A nanobody against a Bdellovibrio SmpA/OmlA domain lipoprotein

The surface covered by this nanobody was a set of strands and their flanking loops, where aromatic and aliphatic side chains lay among acidic and basic ones. It belonged to the lipoprotein SmpA/OmlA domain-containing protein of Bdellovibrio.

Target sequence: MLKTLSAVILSAGLTLSLPASADGFAATFKAKYLPKKLASVTPGKTTKAEVTKLLGKPLKTENKDTLLFYKTGSLDYDTTIEIKDGKVQSFYHRIPEGNVHLKDVQALLPEDAQKDESEVGHGEGTETQIEHDGVRLAVKNTKTSPIVSYFESAKP

Starting nanobody: EVQLQASGGGLVQPGGSLRLSCAASGIDLSDTFSSWYRQAPGKQREVVATIIGPRRSFYQDSVEGRFTISRDMAKNTVYLQMNSLKPEDTAVYFCNAGLFSDADADYWGQGTQVTVSS

Predicted complex (target, then binder):
Amino acid sequence: MLKTLSAVILSAGLTLSLPASADGFAATFKAKYLPKKLASVTPGKTTKAEVTKLLGKPLKTENKDTLLFYKTGSLDYDTTIEIKDGKVQSFYHRIPEGNVHLKDVQALLPEDAQKDESEVGHGEGTETQIEHDGVRLAVKNTKTSPIVSYFESAKP
Amino acid sequence: EVQLQASGGGLVQPGGSLRLSCAASGIDLSDTFSSWYRQAPGKQREVVATIIGPRRSFYQDSVEGRFTISRDMAKNTVYLQMNSLKPEDTAVYFCNAGLFSDADADYWGQGTQVTVSS
């Protein structure tokens, strides 16, 4: 009798790797943890007009309508989008505290890609970021486990 | 009570440098998007720079490359390093913070005067 575990492992291995291998870390993280409206926002490609169509009128703007503030999740100003030359230059999404833990992010990384974890953003204070696959995730320490506090993506 | 205390203004010659500081109390700056604004005599208040994260800073075109906004989470302080100052940078400078979690939160520091004059 062929063990269903062996067939499931081969099929599950291929099935489990399809989302990650097909879309990469950035796409997988966006699909799993960000509001769906943000999944199609691509720095360097998405236009300001497309942002308006996807997200509507900004709740607030700054710098002559080049920094746009939205609510796409549960926090009032959880999403900011920078417009440059009529296109998205970068976007930032605040993740509600406790929704994403560092261990959840590490579980999504391929074994060799986990070597890309580094501490960045040490200006005159300390903030820890994971930078991988063209995105940055801020890590905030807590008493129980480190969490991801925000996501950002920028034109290369 | 949330307080933003701006300091570091002064009189400087063209080409000089100043560093503005905005110390926050009653609020954690990691929960904020923070900005420096300026207002020249007879002009509208305008945003100069905004910081959302340690590597996400935004600048008005006229100051980009010359000014740097930063923050120190240990001191809970936002800075504006102003280099290559021009007479056109003469203004009262204000720090501002908003919360990602609360659209009604809008905190302002006192103004600090920057004068660039030969």

Nobody measured binding here, and every structure and outcome came from a computer prediction. Each round modified the current lead, initially the starting nanobody. Numbering is sequential along each chain, without antibody conventions.

Round 1. S101N and D102M changed CDR3, where S101 grazed target L75 and D76, and D102 sat near that same aspartate. Predicted affinity fell sharply, and the pair was dropped. Both new residues only brushed target D76, while binder F100 lost its backbone hydrogen bond to target Y77 and its packing against Y92. Those losses may have outweighed any relief of charge repulsion.

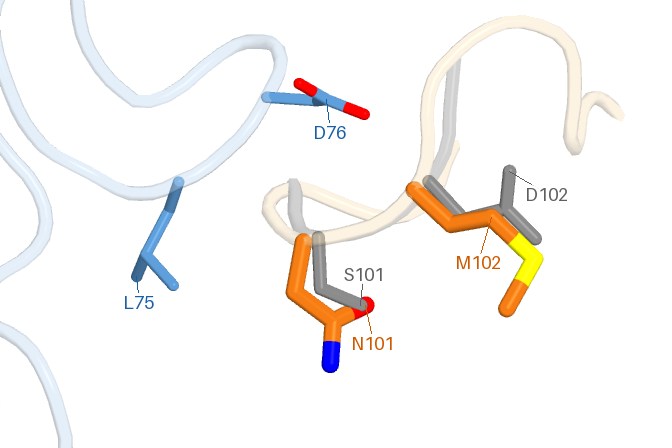
S101N and D102M beside target L75 and D76, with old side chains gray, new ones orange and target residues blue. In every panel, a dashed line is a polar contact in that particular model; the text goes by what most predictions agree on, which may be fewer bonds.

Round 2. F33W enlarged a CDR1 ring resting on target F69 and Y77, and G53I replaced a CDR2 glycine skimming target Y150. With both present, the modelled hold loosened, so neither was kept. W33 added target K60 and I53 met target Y92, Y150 and E152, but binder T50 lost its hydrogen bond to target E62. The extra bulk perhaps disturbed the fit.

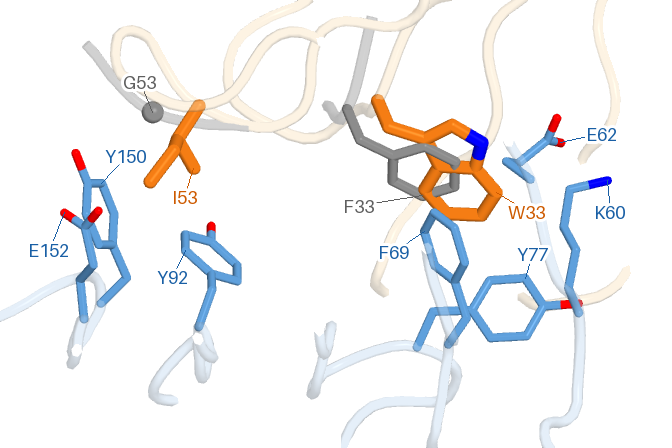
F33W and G53I among target F69, Y77, Y92 and Y150.

Round 3. G98Q and F100I came together in CDR3. G98 had no lasting contact, whereas F100 bonded backbone to backbone with target D76 and Y77 and leaned on Y92 and R94. The prediction classed this mutant as affinity-enhancing, and it became the current lead. Q98 reached target Y77, and I100 preserved the backbone bonds and the R94 contact. The added packing may have helped, though neither substitution was tested alone.

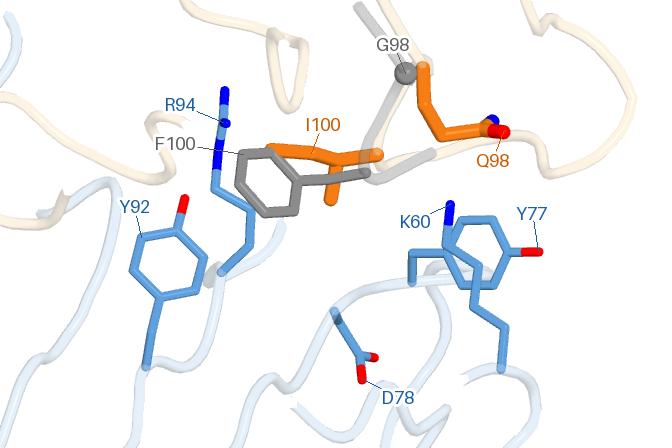
G98Q and F100I near target Y77, Y92 and R94.

Round 4. G53S put a small hydroxyl side chain where glycine had skimmed target Y150. With it in place, the binder was predicted to outperform the current lead, and it was carried forward. S53 nestled against target Y92 and Y150 and hydrogen-bonded to E152, while binder D61 gained a salt bridge to target K64. Serine probably supplied a polar partner without crowding the site.

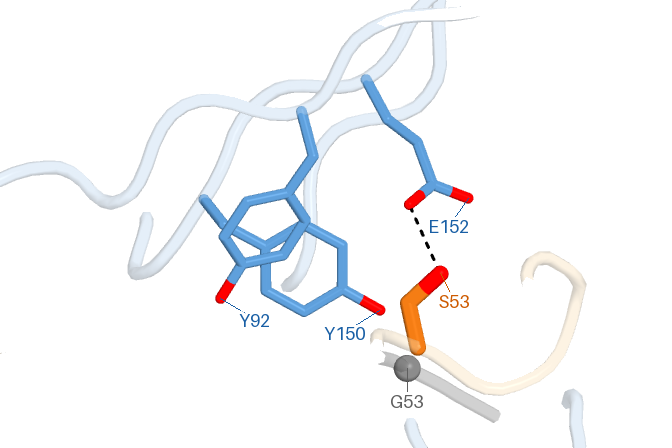
G53S with target Y92, Y150 and E152.

Round 5. F33Y altered the ring now contacting target F69, Y77, T80 and Y92, and P54Q replaced a proline against target V120 and E127. Computed binding held steady, and the current lead stayed. Y33 added a hydrogen bond to the backbone of target Y77, and Q54 made one to target S118. These bonds may only have repaid the cost of shedding water and losing the proline's packing.

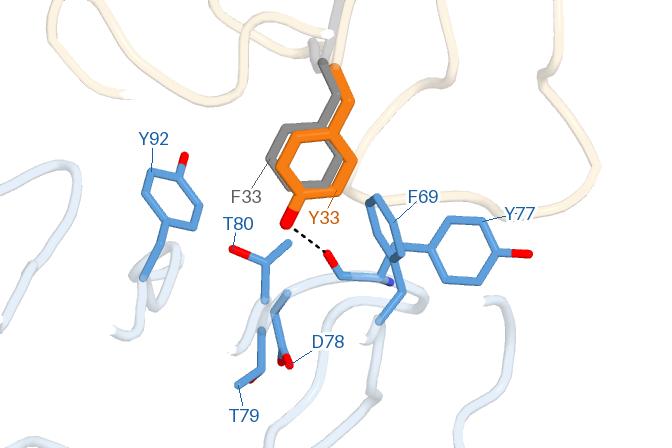
F33Y with target F69, Y77, T80 and Y92.

Round 6. F58Y added a hydroxyl to a CDR2 ring lying on target L67 and E82. On the model's evidence, the variant plausibly bound about as well, and it was not adopted. Y58 had the same partners, so the hydroxyl apparently contributed little in this pose.

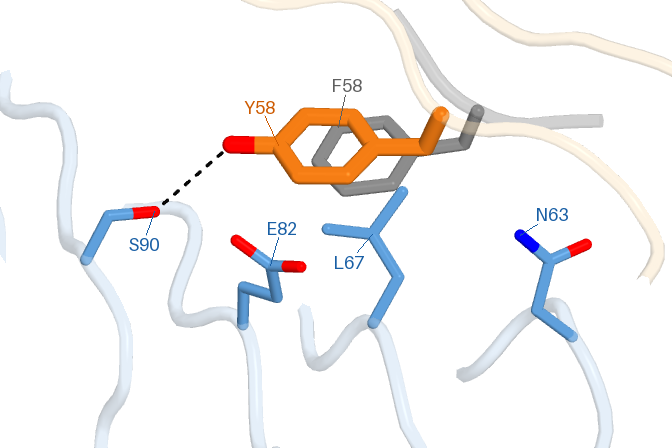
F58Y beside target L67 and E82.

Round 7. I100K replaced the CDR3 residue that paired with the backbone of target D76 and Y77 and touched Y92 and R94. Predicted affinity diminished greatly, and isoleucine stayed. The complex could not be modelled reliably, so repulsion between the lysine and target R94 remained only a guess.

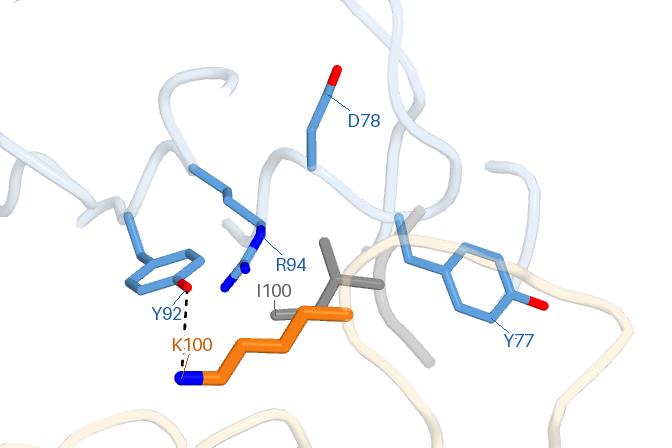
I100K with target Y77, D78, Y92 and R94.

Round 8. R55D reversed a CDR2 charge lying against target V120 and R136, and A103H enlarged a CDR3 residue contacting target D76 and Y77. Given both, the grip was expected to loosen severely, and they were discarded. D55 formed a salt bridge with target R136 and H103 added a hydrogen bond to target D76. However, position 55 gave up its packing and binder D31 lost its salt bridge to target R94, which may have cost more.

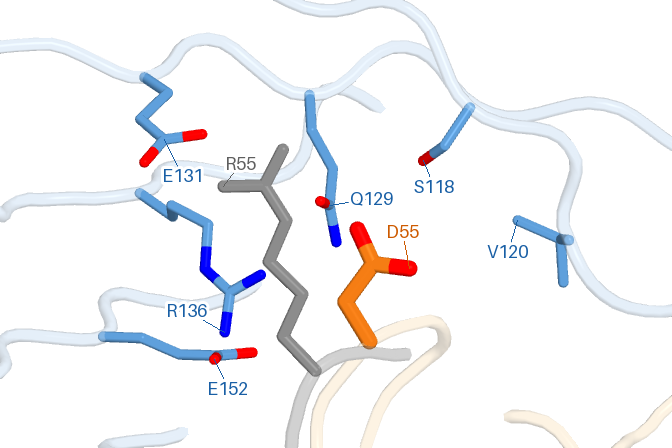
R55D near target V120, R136 and E152.

Round 9. S53Y replaced the serine held by target Y92, Y150 and E152, while I100V shortened the residue bonded to target D76 and Y77. The pair was computed to be strongly affinity-reducing and was dropped. Y53 traded target E152 for a hydrogen bond to E127, and V100 lost the backbone bond to target D76 and the contact with Y92. Either excess bulk at 53 or lost packing at 100 could have been responsible.

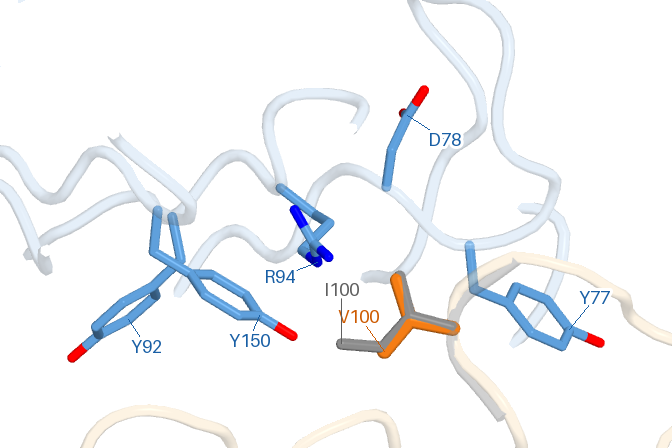
I100V with target Y77, Y92 and R94.

Round 10. F33M removed the ring against target F69, Y77, T80 and Y92. R56S shortened a CDR2 arginine that hydrogen-bonded to target T80 and S90 and lay along F91, Y92 and E152. With both in place, the binder roughly matched the current lead in the prediction and did not replace it. M33 retained target F69 and Y77, and S56 bonded to target E152. New contacts with target N63 perhaps offset the losses.

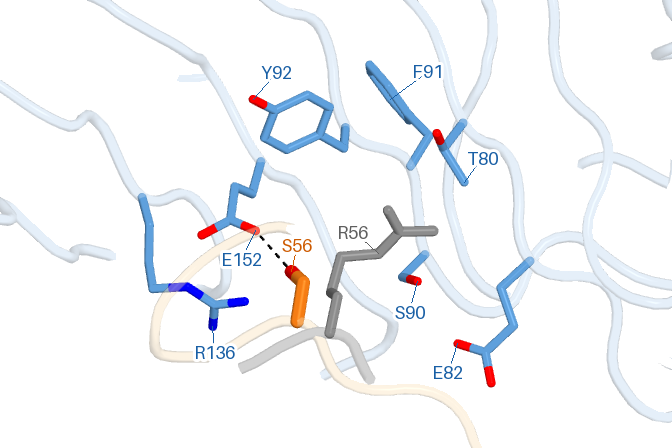
R56S among target T80, S90, Y92 and E152.

Round 11. R56M alone replaced that arginine, with its hydrogen bonds to target T80 and S90. The consequence for predicted binding was negligible, and the current lead stayed. Methionine lost those bonds but still lay along target F91, Y92 and E152, suggesting that the charged tip was dispensable.

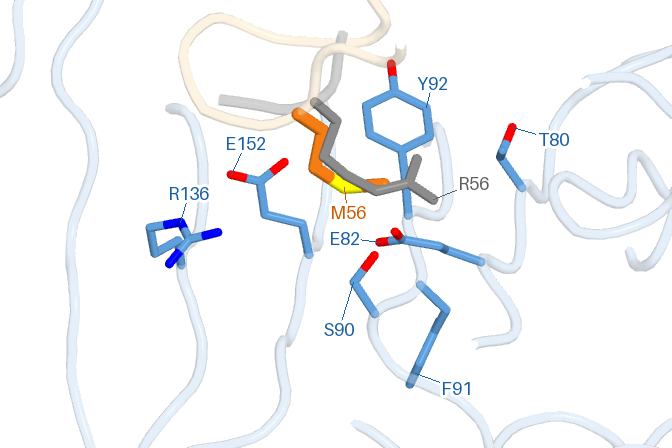
R56M among target F91, Y92 and E152.

Round 12. Y59R changed a CDR2 residue in glancing contact with target N63. The modelled variant plausibly bound much the same and was not kept. R59 also only grazed that asparagine, so the side chain was probably too peripheral to matter.

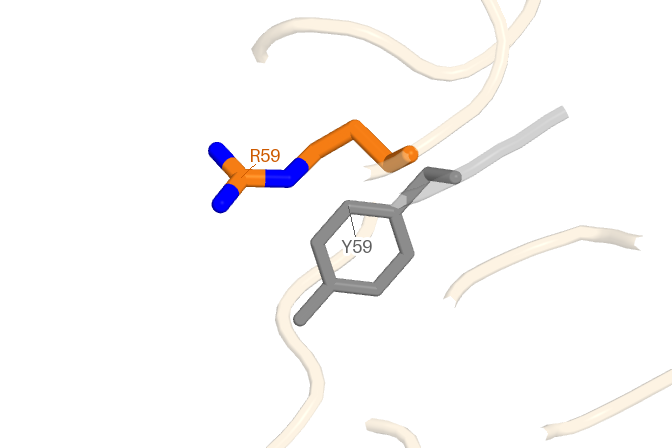
Y59R, with no target residue near enough to draw.

Round 13. R55D and R56H removed neighbouring arginines, the first against target V120 and R136, the second bonded to target T80 and S90. Computed affinity dropped steeply, and both were rejected. D55 again formed a salt bridge with target R136, and H56 bonded to target S90 and E152, but binder D61 lost its bridge to target K64. The local contacts did not readily explain so large a fall.

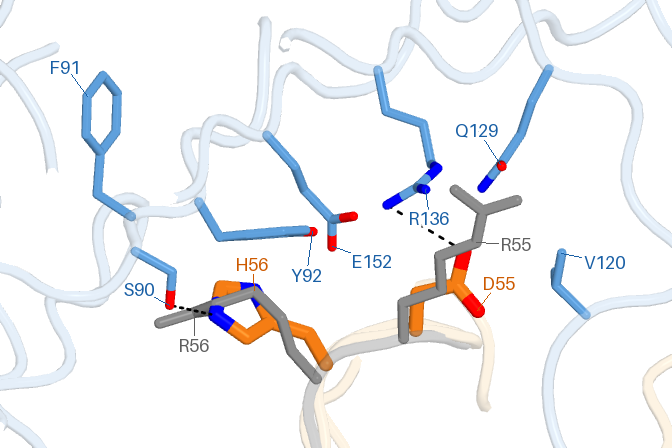
R55D and R56H with target S90, V120, R136 and E152.

Round 14. D28P replaced a CDR1 aspartate just reaching target K140, and F58L removed the ring on target L67 and E82. With these present, the predicted hold weakened greatly, and neither was retained. P28 made no stable contact, while L58 kept both partners. Binder T50 lost its bond to target E62 and binder I52 left target F69, so the damage may have been indirect.

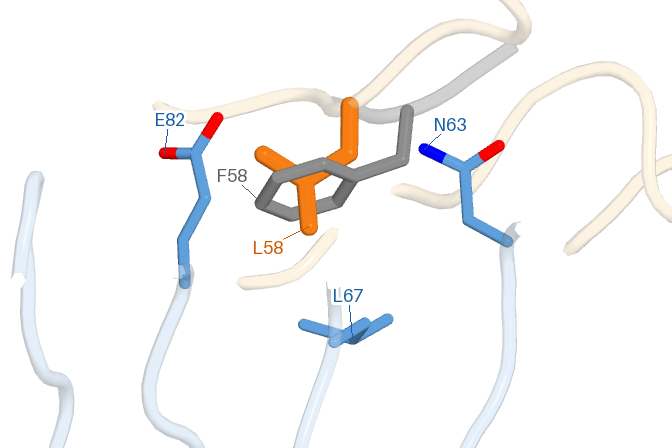
F58L beside target N63, L67 and E82.

Round 15. S53M replaced the serine bonded to target E152, and Y59R again changed the tyrosine grazing target N63. The prediction classed the pair as affinity-reducing, and it was set aside. M53 touched only target Y92, and R59 had no steady partner. Since Y59R alone had been neutral, losing the small polar serine was the likelier cause.

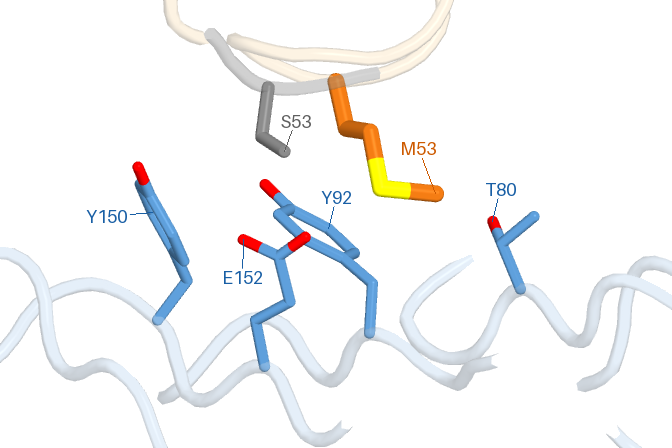
S53M with target Y92, Y150 and E152.

Round 16. R55F replaced the arginine against target V120 and R136, together with F58Y at the ring on target L67 and E82. So modified, the binder outperformed the current lead in the prediction and took its place. The pose shifted, with F55 contacting target Y92, V120, R136, L137, A138 and E152. Y58 hydrogen-bonded to target E62, and binder I51 and S53 engaged target H122. Because F58Y alone had been neutral, R55F probably drove the gain by exchanging repulsion for packing, although the tyrosine may have helped in the new pose.

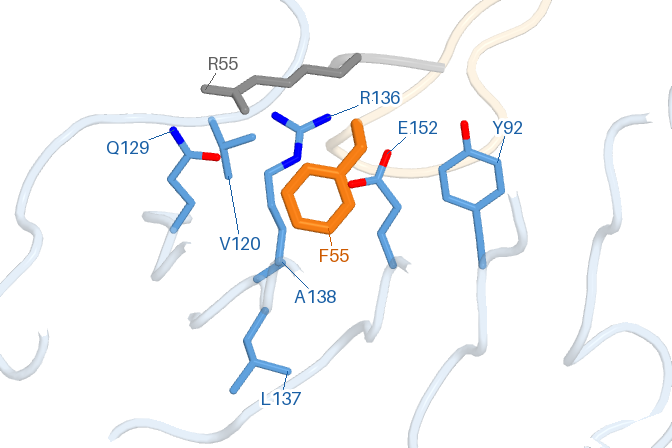
R55F among target Y92, V120, R136, L137 and A138.

Round 17. D28L removed an aspartate that now formed a salt bridge with target K140. Binding was predicted to hold about level, and the current lead stayed. L28 found no lasting partner, and binder S30 lost its bonds to target R94 and K140, while binder F55 gained target Q129. Those polar contacts apparently added little net strength.

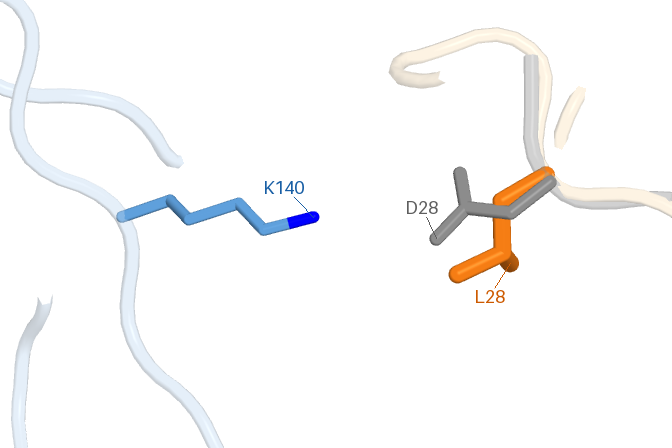
D28L beside target K140.

Round 18. P54F replaced a proline whose backbone bonded to target G121 and H122 and which rested on E127, A138 and Y150. Y58F removed the hydroxyl from the tyrosine bonded to target E62. By the model's account the variant plausibly bound far worse, and it was dropped. The pose shifted, leaving F54 against target G121 and H122 without the backbone bonds, and F58 back on target L67 and E82. Either substitution could have undone the CDR2 arrangement.

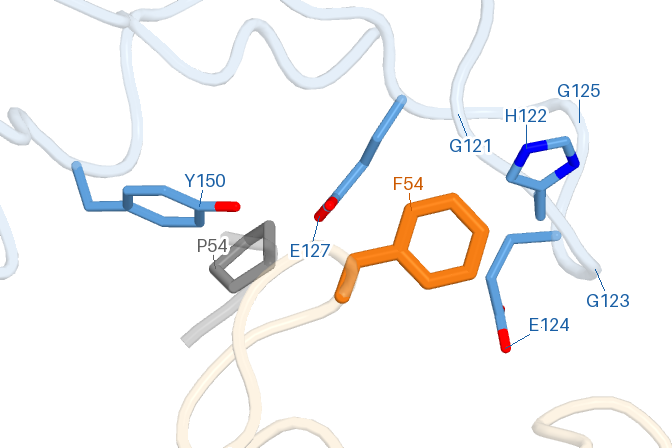
P54F near target G121, H122, E127 and Y150.

The best design overall came from round 16 and carried G53S, R55F, F58Y, G98Q and F100I. It was predicted to bind far better than the starting nanobody, with a confidently modelled interface.

Final sequence: EVQLQASGGGLVQPGGSLRLSCAASGIDLSDTFSSWYRQAPGKQREVVATIISPFRSYYQDSVEGRFTISRDMAKNTVYLQMNSLKPEDTAVYFCNAQLISDADADYWGQGTQVTVSS

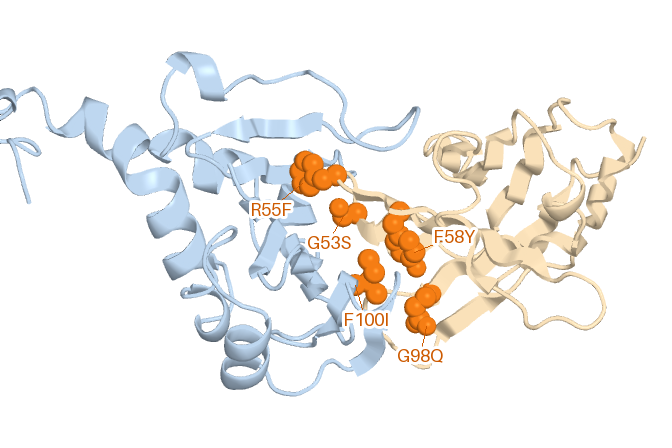
The whole final complex, with the target pale blue, the binder pale orange and side chains that differ from the start as orange spheres.

The predictions favored a binder that packed against the target's strands and made backbone hydrogen bonds to its loops. In CDR2, that meant I52 on target L67, F69 and T80, a small polar serine at 53, proline at 54 beside target G121 and H122, and phenylalanine at 55 against target V120 and R136. An aromatic residue suited 58, with tyrosine reaching target E62 in the final pose. In CDR3, they favored Q98 together with hydrophobic I100, whose backbone paired with target D76 and Y77. In CDR1, a largely nonpolar residue at 33 covered target F69 and Y77, and D31 paired with target R94. Binder positions 28, 56 and 59 tolerated the single substitutions tried.

The clearest thing to avoid was lysine at 100. Bulky residues at 53, aspartate at 55, and the pairs S101N with D102M, D28P with F58L, and P54F with Y58F were also disfavored, though all were seen only in double substitutions. An extra salt bridge or hydrogen bond was no guarantee of better predicted binding when packing was lost elsewhere.